# Fitting a minibinder to a DinB superfamily protein

The site on this DinB superfamily protein from Flavobacteriales posed a problem of mixed chemistry. Aromatic and aliphatic side chains, which favor burial, lay among charged and polar groups, which are costly to strip of water unless they gain a partner. An 82-residue minibinder had to accommodate both. However reasonable they look, the structures and binding effects described here were all computed, never measured.

Target: MRKEDLSKTEFNPYYQTYIDKSGDLTLHSGLKINGDKTIAFLESIPEEKLEYRYVEGKWTIKEIILHLIDTERIFAYRALCIARHDQSVFPGFDQDEYVVQSNANQRHIDSLIDEYKAVRHSTIILFGSMLSTDLCRIGTASESDISPRAIAFITIGHENHHCDIIKERYL

Starting binder: MFDYDNENASDEELRRQAEENARVLEEWLESVSNDPNPIMSMDDAAALNGFIKRANAGTLTPAQARRFGKLARRIVRRMARR

This is the structural model for those sequences.
Amino acid sequence: MRKEDLSKTEFNPYYQTYIDKSGDLTLHSGLKINGDKTIAFLESIPEEKLEYRYVEGKWTIKEIILHLIDTERIFAYRALCIARHDQSVFPGFDQDEYVVQSNANQRHIDSLIDEYKAVRHSTIILFGSMLSTDLCRIGTASESDISPRAIAFITIGHENHHCDIIKERYL
Amino acid sequence: MFDYDNENASDEELRRQAEENARVLEEWLESVSNDPNPIMSMDDAAALNGFIKRANAGTLTPAQARRFGKLARRIVRRMARR
Repeated sequence: MRKEDLSKTEFNPYYQTYIDKSGDLTLHSGLKINGDKTIAFLESIPEEKLEYRYVEGKWTIKEIILHLIDTERIFAYRALCIARHDQSVFPGFDQDEYVVQSNANQRHIDSLIDEYKAVRHSTIILFGSMLSTDLCRIGTASESDISPRAIAFITIGHENHHCDIIKERYL
Repeated sequence: MFDYDNENASDEELRRQAEENARVLEEWLESVSNDPNPIMSMDDAAALNGFIKRANAGTLTPAQARRFGKLARRIVRRMARR
């Protein structure tokens, strides 16, 4: 499956920017290859930059990494439930409050990268287990319709978006 | 200001507030559609769009209308901080 296979009914229009940033790979290859690229990039960040804020009130790089991890867990949970025919309406989350409560800056970078790896590995296995019909199911999250396959491309595009911000504003 | 603090609002008051929120925030979204520095998260933007569509269609539940009110106030506070 590729991002071009998505119907406009499978995601809120505000996710289109992230889907556009997901690259040209298939869903399964994209999760693996983009994950490896992200890990290599995070490992390359100079230690002295990890707690830098380019403007007062903006996140540090550690906080951005934690936000990527939290977002992927939450989106993967939505994908799991939708694939299982769970009819629940899944709430949004307050990403600013999650970062505040995370204590990300007190963590070592190796611990954050290890958590990213573990979450991505779980995501790859979860999506690898889904049938094509599971991947196309529509559920409701954050007040909008979404499919598991749309979640995969949003996850890839969202991490690429934040990696670009780190390159442009922090490094 | 939207009255999202009114915990005891009737279902009718919540619907009216939601309709007001939808009118104001839909206009604001159009005015900022080309903003390179958006002020809301990807989840908040998706939720806002979903609430506006349901408010315009008249299909919001009271629980949805309360959640919309909370989101609207958070956005309006961010708009006012400039």

The starting design had no reliably predicted placement on the target. Each mutant carried two binder edits and was compared with the current lead, the best design up to that point.

## Val32Ile and Pro36Val

Val32Ile with Pro36Val was predicted to strengthen binding. The binder now settled into a defined position, with loop residue Val36 nestled against the target's Tyr54, Lys58, Ile64 and Ile165. Ile32, in helix 1, made no lasting contact. Valine offers a branched nonpolar surface and lifts proline's backbone constraint, making it the likelier contributor, though neither edit was tested alone. This mutant became the current lead.

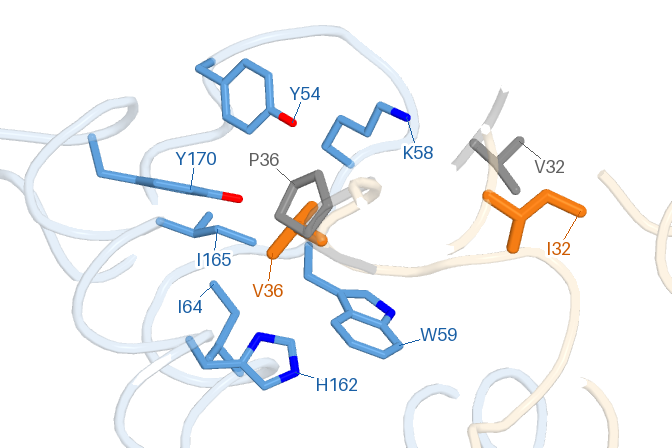
Pro36Val and Val32Ile near the target's Tyr54, Lys58, Ile64 and Ile165, with the old binder overlaid on the new pose (old side chains gray, new ones orange, target residues blue). Dashes in these pictures mark polar contacts in a single prediction; a bond that most other predictions lack is treated as absent in the text.

## Met40Leu and Ala47Gln

With Met40Leu and Ala47Gln, the modelled interaction got weaker. Loop residue Met40 had only grazed the target's Gln95, while Ala47, in helix 2, had rested against the target's Ser142 and Glu143. The mutant could not be placed reliably. Glutamine may have been too long for a spot that suited a methyl group. Both edits were dropped.

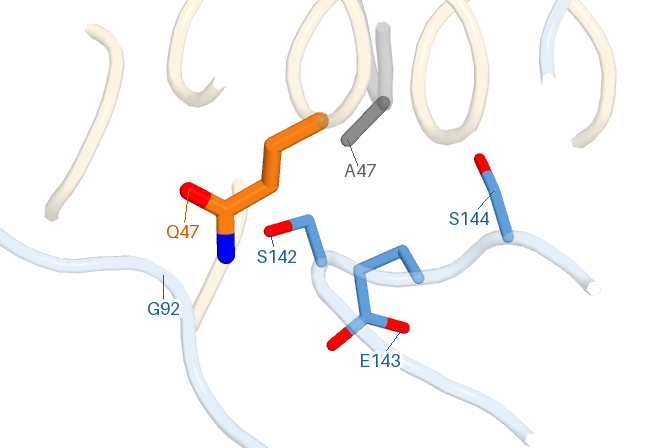
Ala47Gln beside the target's Ser142, Glu143 and Ser144.

## Asp43Glu and Arg78Met

Asp43Glu plus Arg78Met was predicted to weaken binding. Asp43, in helix 2, had formed a salt bridge with the target's Arg78 while lying against its Gly92 and Ser142. The binder's own Arg78, in helix 3, had paired with the target's Asp94. Glutamate keeps the charge but carries it farther out, and methionine has none, so both ion pairs may have suffered. No dependable pose emerged, and the current lead stood.

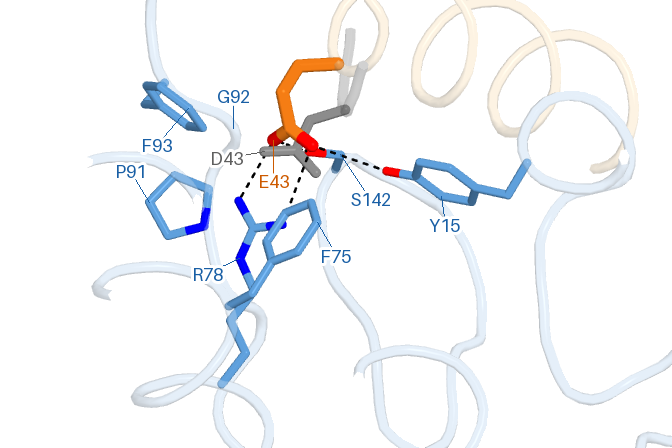
Asp43Glu among the target's Tyr15, Arg78, Gly92 and Ser142.

## Asn34Val and Asp43Tyr

The modelled interaction became much weaker with Asn34Val and Asp43Tyr, and the binder's position was uncertain. Loop residue Asn34 had hydrogen-bonded through its backbone to the target's Arg169, which valine could in principle also do. Tyr43 seemed the greater liability, putting a bulky neutral ring where a small carboxylate had met the target's Arg78. Neither edit was kept.

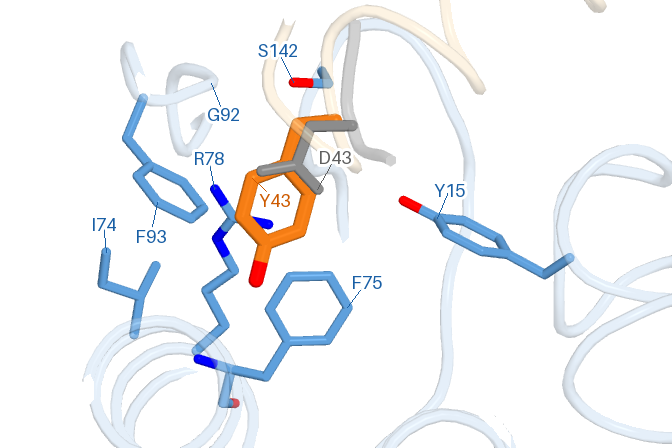
Asp43Tyr, overlaid on the earlier design's pose, near the target's Tyr15, Phe75 and Arg78.

## Ala45Glu and Asn49Gln

Ala45Glu and Asn49Gln together were predicted to weaken binding greatly. In helix 2, Ala45 had sat against the target's Tyr14, and Asn49 had brushed the target's Asn12, Pro13 and Tyr14. A carboxylate is a poor substitute for a methyl group against an aromatic face, but with no trustworthy pose that explanation remained an inference. The pair was discarded.

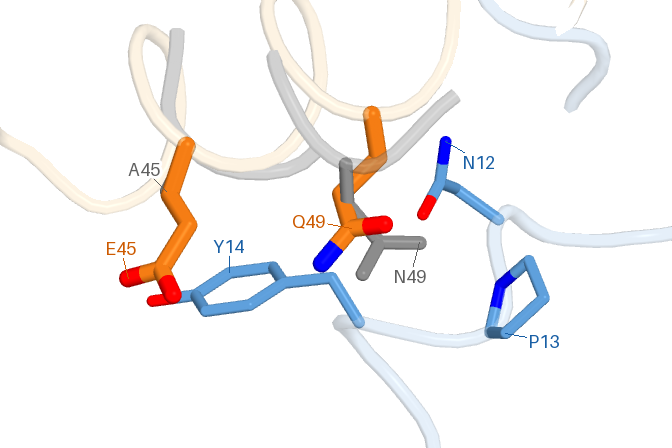
Ala45Glu and Asn49Gln beside the target's Asn12, Pro13 and Tyr14.

## Ser33Asp and Gly50Glu

Ser33Asp with Gly50Glu made the modelled interaction much stronger. Gly50, in helix 2, had hardly reached the target's Asn12; Glu50 hydrogen-bonded to it and lay along the target's Glu143 and Ser144. Replacing glycine may also have steadied the helix. In the loop, Asp33 gave up serine's faint contacts with the target's Tyr14, Tyr18 and His161, but nearby Asp35 gained a hydrogen bond to the target's Tyr54. The contacts pointed toward Glu50 without isolating its effect. Both edits entered the current lead.

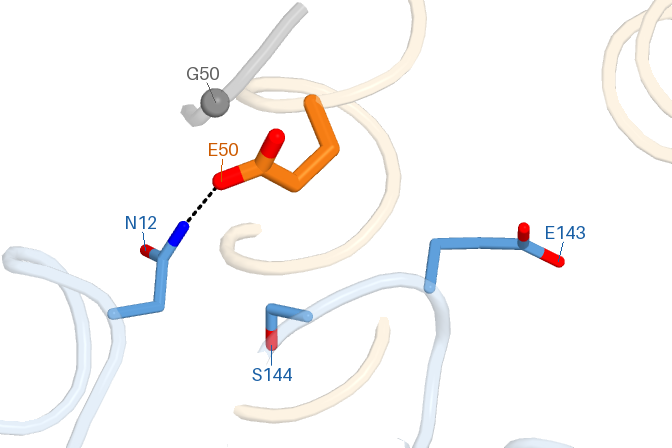
Gly50Glu with the target's Asn12, Glu143 and Ser144.

## Ala9Pro and Ala47Met

A large weakening of binding was predicted for Ala9Pro with Ala47Met. Position 9, in a loop, stayed clear of the target. Met47 kept alanine's contact with the target's Glu143 and added its Ser142, but the binder's Leu29 and Ile32 left the target's Tyr14. The longer side chain may have gained local contact by unsettling the wider fit. The current lead was retained.

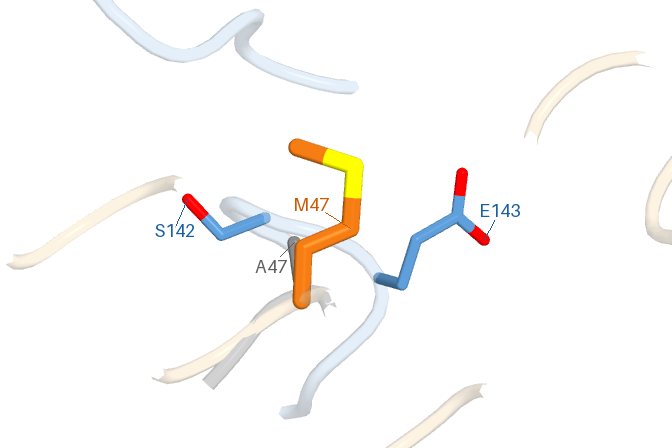
Ala47Met against the target's Ser142 and Glu143.

## Pro38Tyr and Ala46Ile

Pro38Tyr and Ala46Ile left the modelled interaction far weaker. Ala46, in helix 2, had fitted against the target's Asn12 and Tyr15, with a backbone hydrogen bond to Asn12. Ile46 reached the target's Tyr14 and Ser142 as well, but lost that bond, and the binder shifted, perhaps wedged aside by the branched side chain. Loop position 38 merely traded a glancing contact with the target's Gln95 for one with its Lys58. Neither edit went forward.

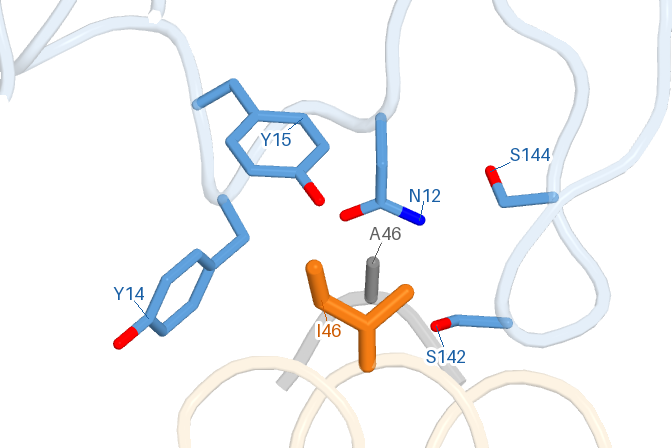
Ala46Ile among the target's Asn12, Tyr14, Tyr15 and Ser142.

## Asp35Tyr and Asn37Gln

The loop edits Asp35Tyr and Asn37Gln were predicted to weaken binding sharply. Asp35 had formed salt bridges with the target's Lys58 and Arg169 and a hydrogen bond with its Tyr54. Asn37 had hydrogen-bonded to the target backbone at Gly57 and Trp59. Neither replacement held a steady contact, and the binder's Val36 came away from the target's Lys58. Lost charge and altered reach probably undid the loop's fit, and the mutant was set aside.

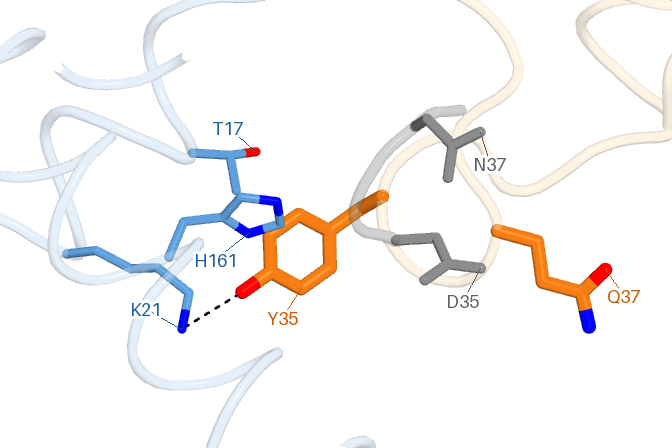
Asp35Tyr and Asn37Gln, with the old binder overlaid on the new pose and the target's Thr17, Lys21 and His161 drawn.

## Ala22Gly and Asn34Lys

Binding was predicted to strengthen with Ala22Gly and Asn34Lys. Position 22, in helix 1, was off the interface before and after. Asn34 had by now only skimmed the target's His161, Ile165 and Arg169, whereas Lys34 made a backbone hydrogen bond to Arg169. The binder's Leu25 and Trp28 also met the target's Tyr14, and its Asp33 paired with the target's Lys21, although Ile32 and Asp35 lost some contacts. The gain may have come from this reseating more than from lysine's charge. This mutant became the current lead.

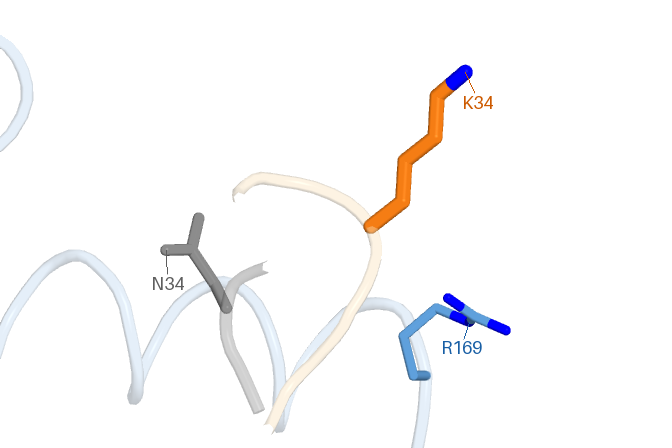
Asn34Lys near the target's Arg169, with the old binder overlaid on the new pose.

## Ala47Met and Ala65Arg

Ala47Met paired with Ala65Arg was predicted to weaken binding substantially. Position 65, in helix 3, did not engage the target with either side chain. Met47 again added the target's Ser142 to its Glu143 contact, while the binder's Leu25 and Trp28 left the target's Tyr14 and Asp33 parted from the target's Lys21. New contacts by the binder's Met42 and Asp43 apparently did not compensate, and the edits were dropped.

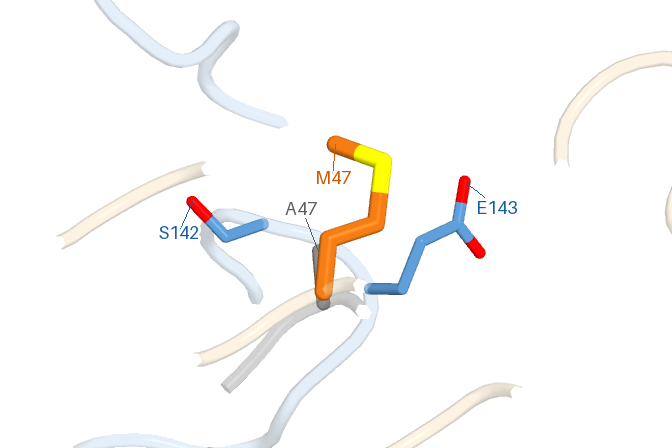
Ala47Met next to the target's Ser142 and Glu143.

## Glu30Ala and Ala47Met

With Glu30Ala and Ala47Met, the modelled interaction got much weaker. Position 30, in helix 1, had no stable target contact in either design. Met47 touched the target's Ser142 and Glu143, and the binder's Lys34 moved onto the target's Tyr14 and Thr17, but Leu25, Trp28 and Asp33 lost their partners as before. The current lead stayed in place.

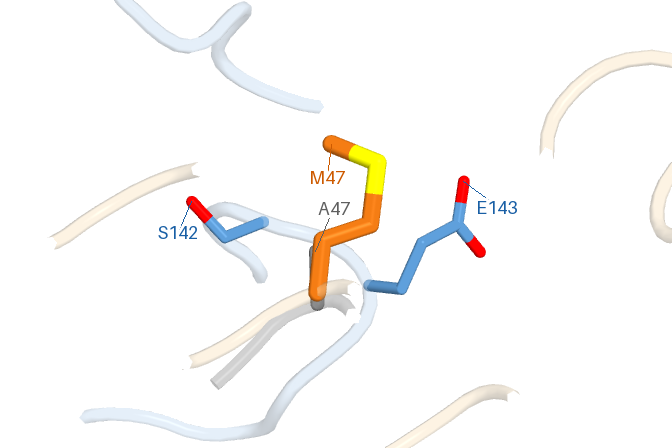
Ala47Met alongside the target's Ser142 and Glu143.

## Ile39Val and Ala47Met

Ile39Val with Ala47Met was predicted to weaken binding markedly and was not kept. Loop position 39 remained out of contact, and the preceding mutant's gains and losses recurred. Met47 had now fared badly with four different partner edits, none at a position that steadily touched the target. Although never tested alone, it was the probable cause, suggesting that helix 2 needed a small side chain here.

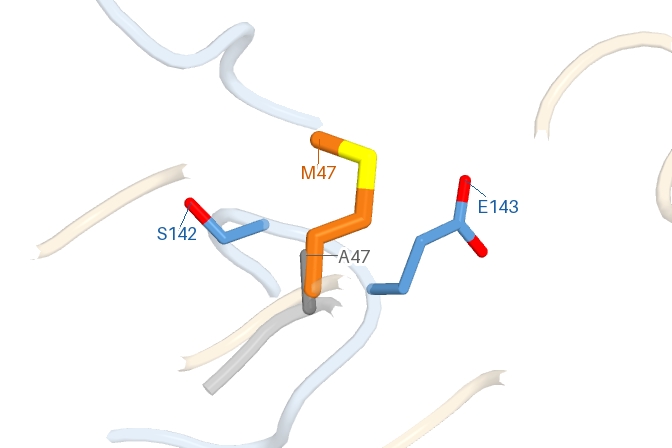
Ala47Met facing the target's Ser142 and Glu143.

## Leu29Arg and Met40Gln

The modelled interaction weakened greatly under Leu29Arg and Met40Gln, leaving no reliable placement. Leu29, in helix 1, had leaned on the target's Tyr14, whereas Met40 had scarcely met the target's Gln95. Putting a charge into that nonpolar contact seemed the likelier problem, though both mutants that replaced Met40 had lost their pose, so it could not be cleared. Both edits were discarded.

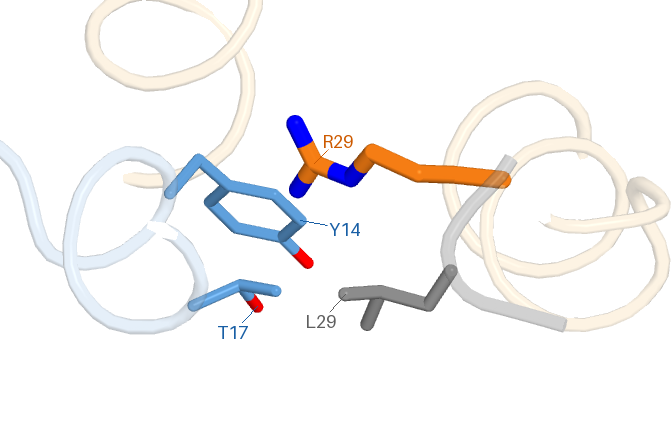
Leu29Arg near the target's Tyr14 and Thr17, overlaid on the earlier design's pose.

## Asp43His and Ala46Lys

For Asp43His with Ala46Lys, the prediction was far weaker binding. Asp43 had bridged to the target's Arg78 and hydrogen-bonded to its Tyr15 and Ser142; His43 held no steady contact. Lys46 exchanged alanine's fit against the target's Asn12 and Tyr15 for contact with its Pro13, and the binder adopted a different pose. Losing a charge and crowding a tight spot could each have displaced helix 2. The current lead was unchanged.

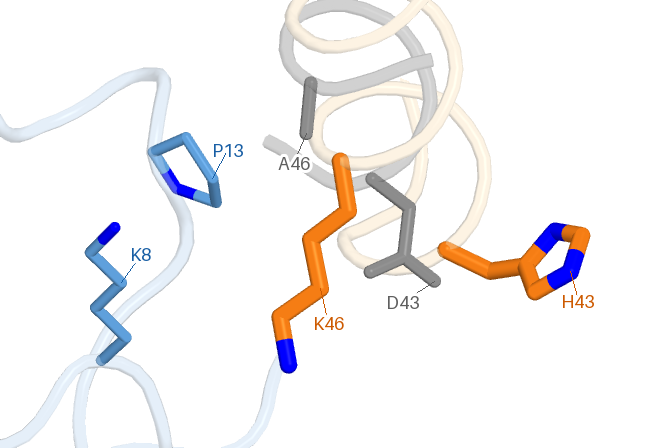
Asp43His and Ala46Lys, with the old binder overlaid on the new pose and the target's Lys8 and Pro13 drawn.

## Ala45Ser and Asn49Phe

Ala45Ser and Asn49Phe made the modelled interaction much weaker. Both positions touched the target's Tyr14 before and after, so their own contacts did not explain the result. The binder's Leu25 and Trp28, however, left that ring, and its Asp33 lost the target's Lys21. An added hydroxyl or a bulky phenyl group may have disturbed the arrangement around the tyrosine. Neither edit was retained.

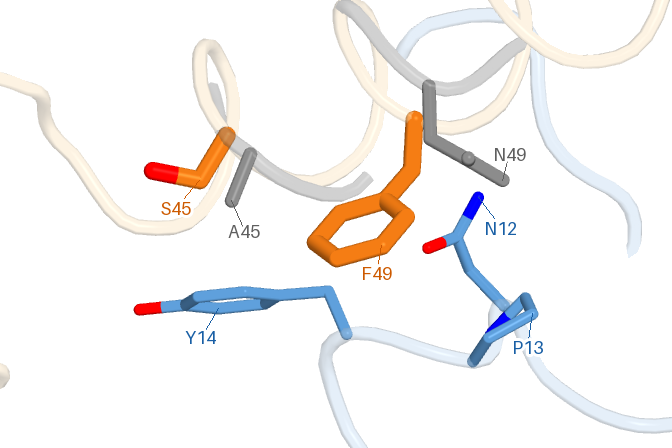
Ala45Ser and Asn49Phe around the target's Asn12, Pro13 and Tyr14.

## Ile32Tyr and Asn49Trp

Ile32Tyr with Asn49Trp was predicted to weaken binding severely. Ile32 had rested on the target's Thr17, but Tyr32 only brushed the target's Tyr14. Trp49 lay against the target's Asn12 and Pro13, abandoning the Tyr14 contact that asparagine had made. The binder's Leu25, Trp28 and Asp33 again lost their partners. The larger rings probably fitted this region poorly, and the pair was dropped.

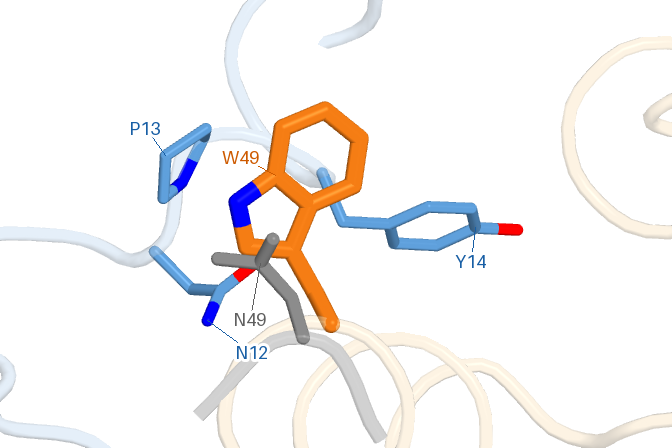
Asn49Trp beside the target's Asn12, Pro13 and Tyr14.

## The final design

The best design overall was the lead reached with Ala22Gly and Asn34Lys, which also carried Val32Ile, Pro36Val, Ser33Asp and Gly50Glu. It was predicted to bind far more strongly than the start, through a confidently modelled interface.

Final binder: MFDYDNENASDEELRRQAEENGRVLEEWLESIDKDVNPIMSMDDAAALNEFIKRANAGTLTPAQARRFGKLARRIVRRMARR

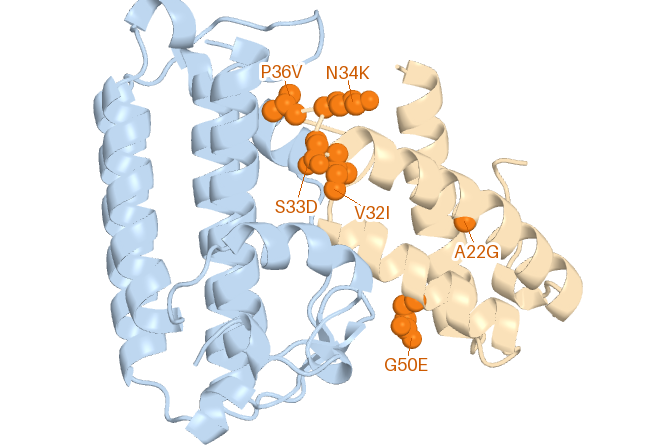
The whole final complex, with the target pale blue, the binder pale orange and side chains that differ from the start as orange spheres.

## What this target wants from a binder

The predictions favored nonpolar contact in three places. The binder's Leu25, Trp28 and Leu29 gathered around the target's Tyr14, joined by Ala45 and Asn49. Val36 fitted among the target's Tyr54, Trp59, Ile64 and Ile165. Met42, never edited, lay against the target's Tyr15, Tyr18, Phe75, Ile154 and His158.

Short polar side chains were favored as anchors: Asp43 for the target's Arg78 and Tyr15, Asp35 for its Lys58, Asp33 for its Lys21, and Asn37 for its backbone at Gly57 and Trp59. The binder's Glu50 and Phe51 lay against the target's Glu143. Binder arginines completed the interface, Arg54 and Arg67 pairing with that glutamate, and Arg78 and Arg82 with the target's Asp96.

Since edits came in pairs, the warnings for single positions remained inferences. The predictions favored keeping alanine at binder positions 45, 46 and 47, and avoiding charge at 29, large rings at 32 and 49, and replacements at 35, 37 and 43, even conservative ones. Bigger side chains often touched more of the target locally while the modelled interaction as a whole got weaker.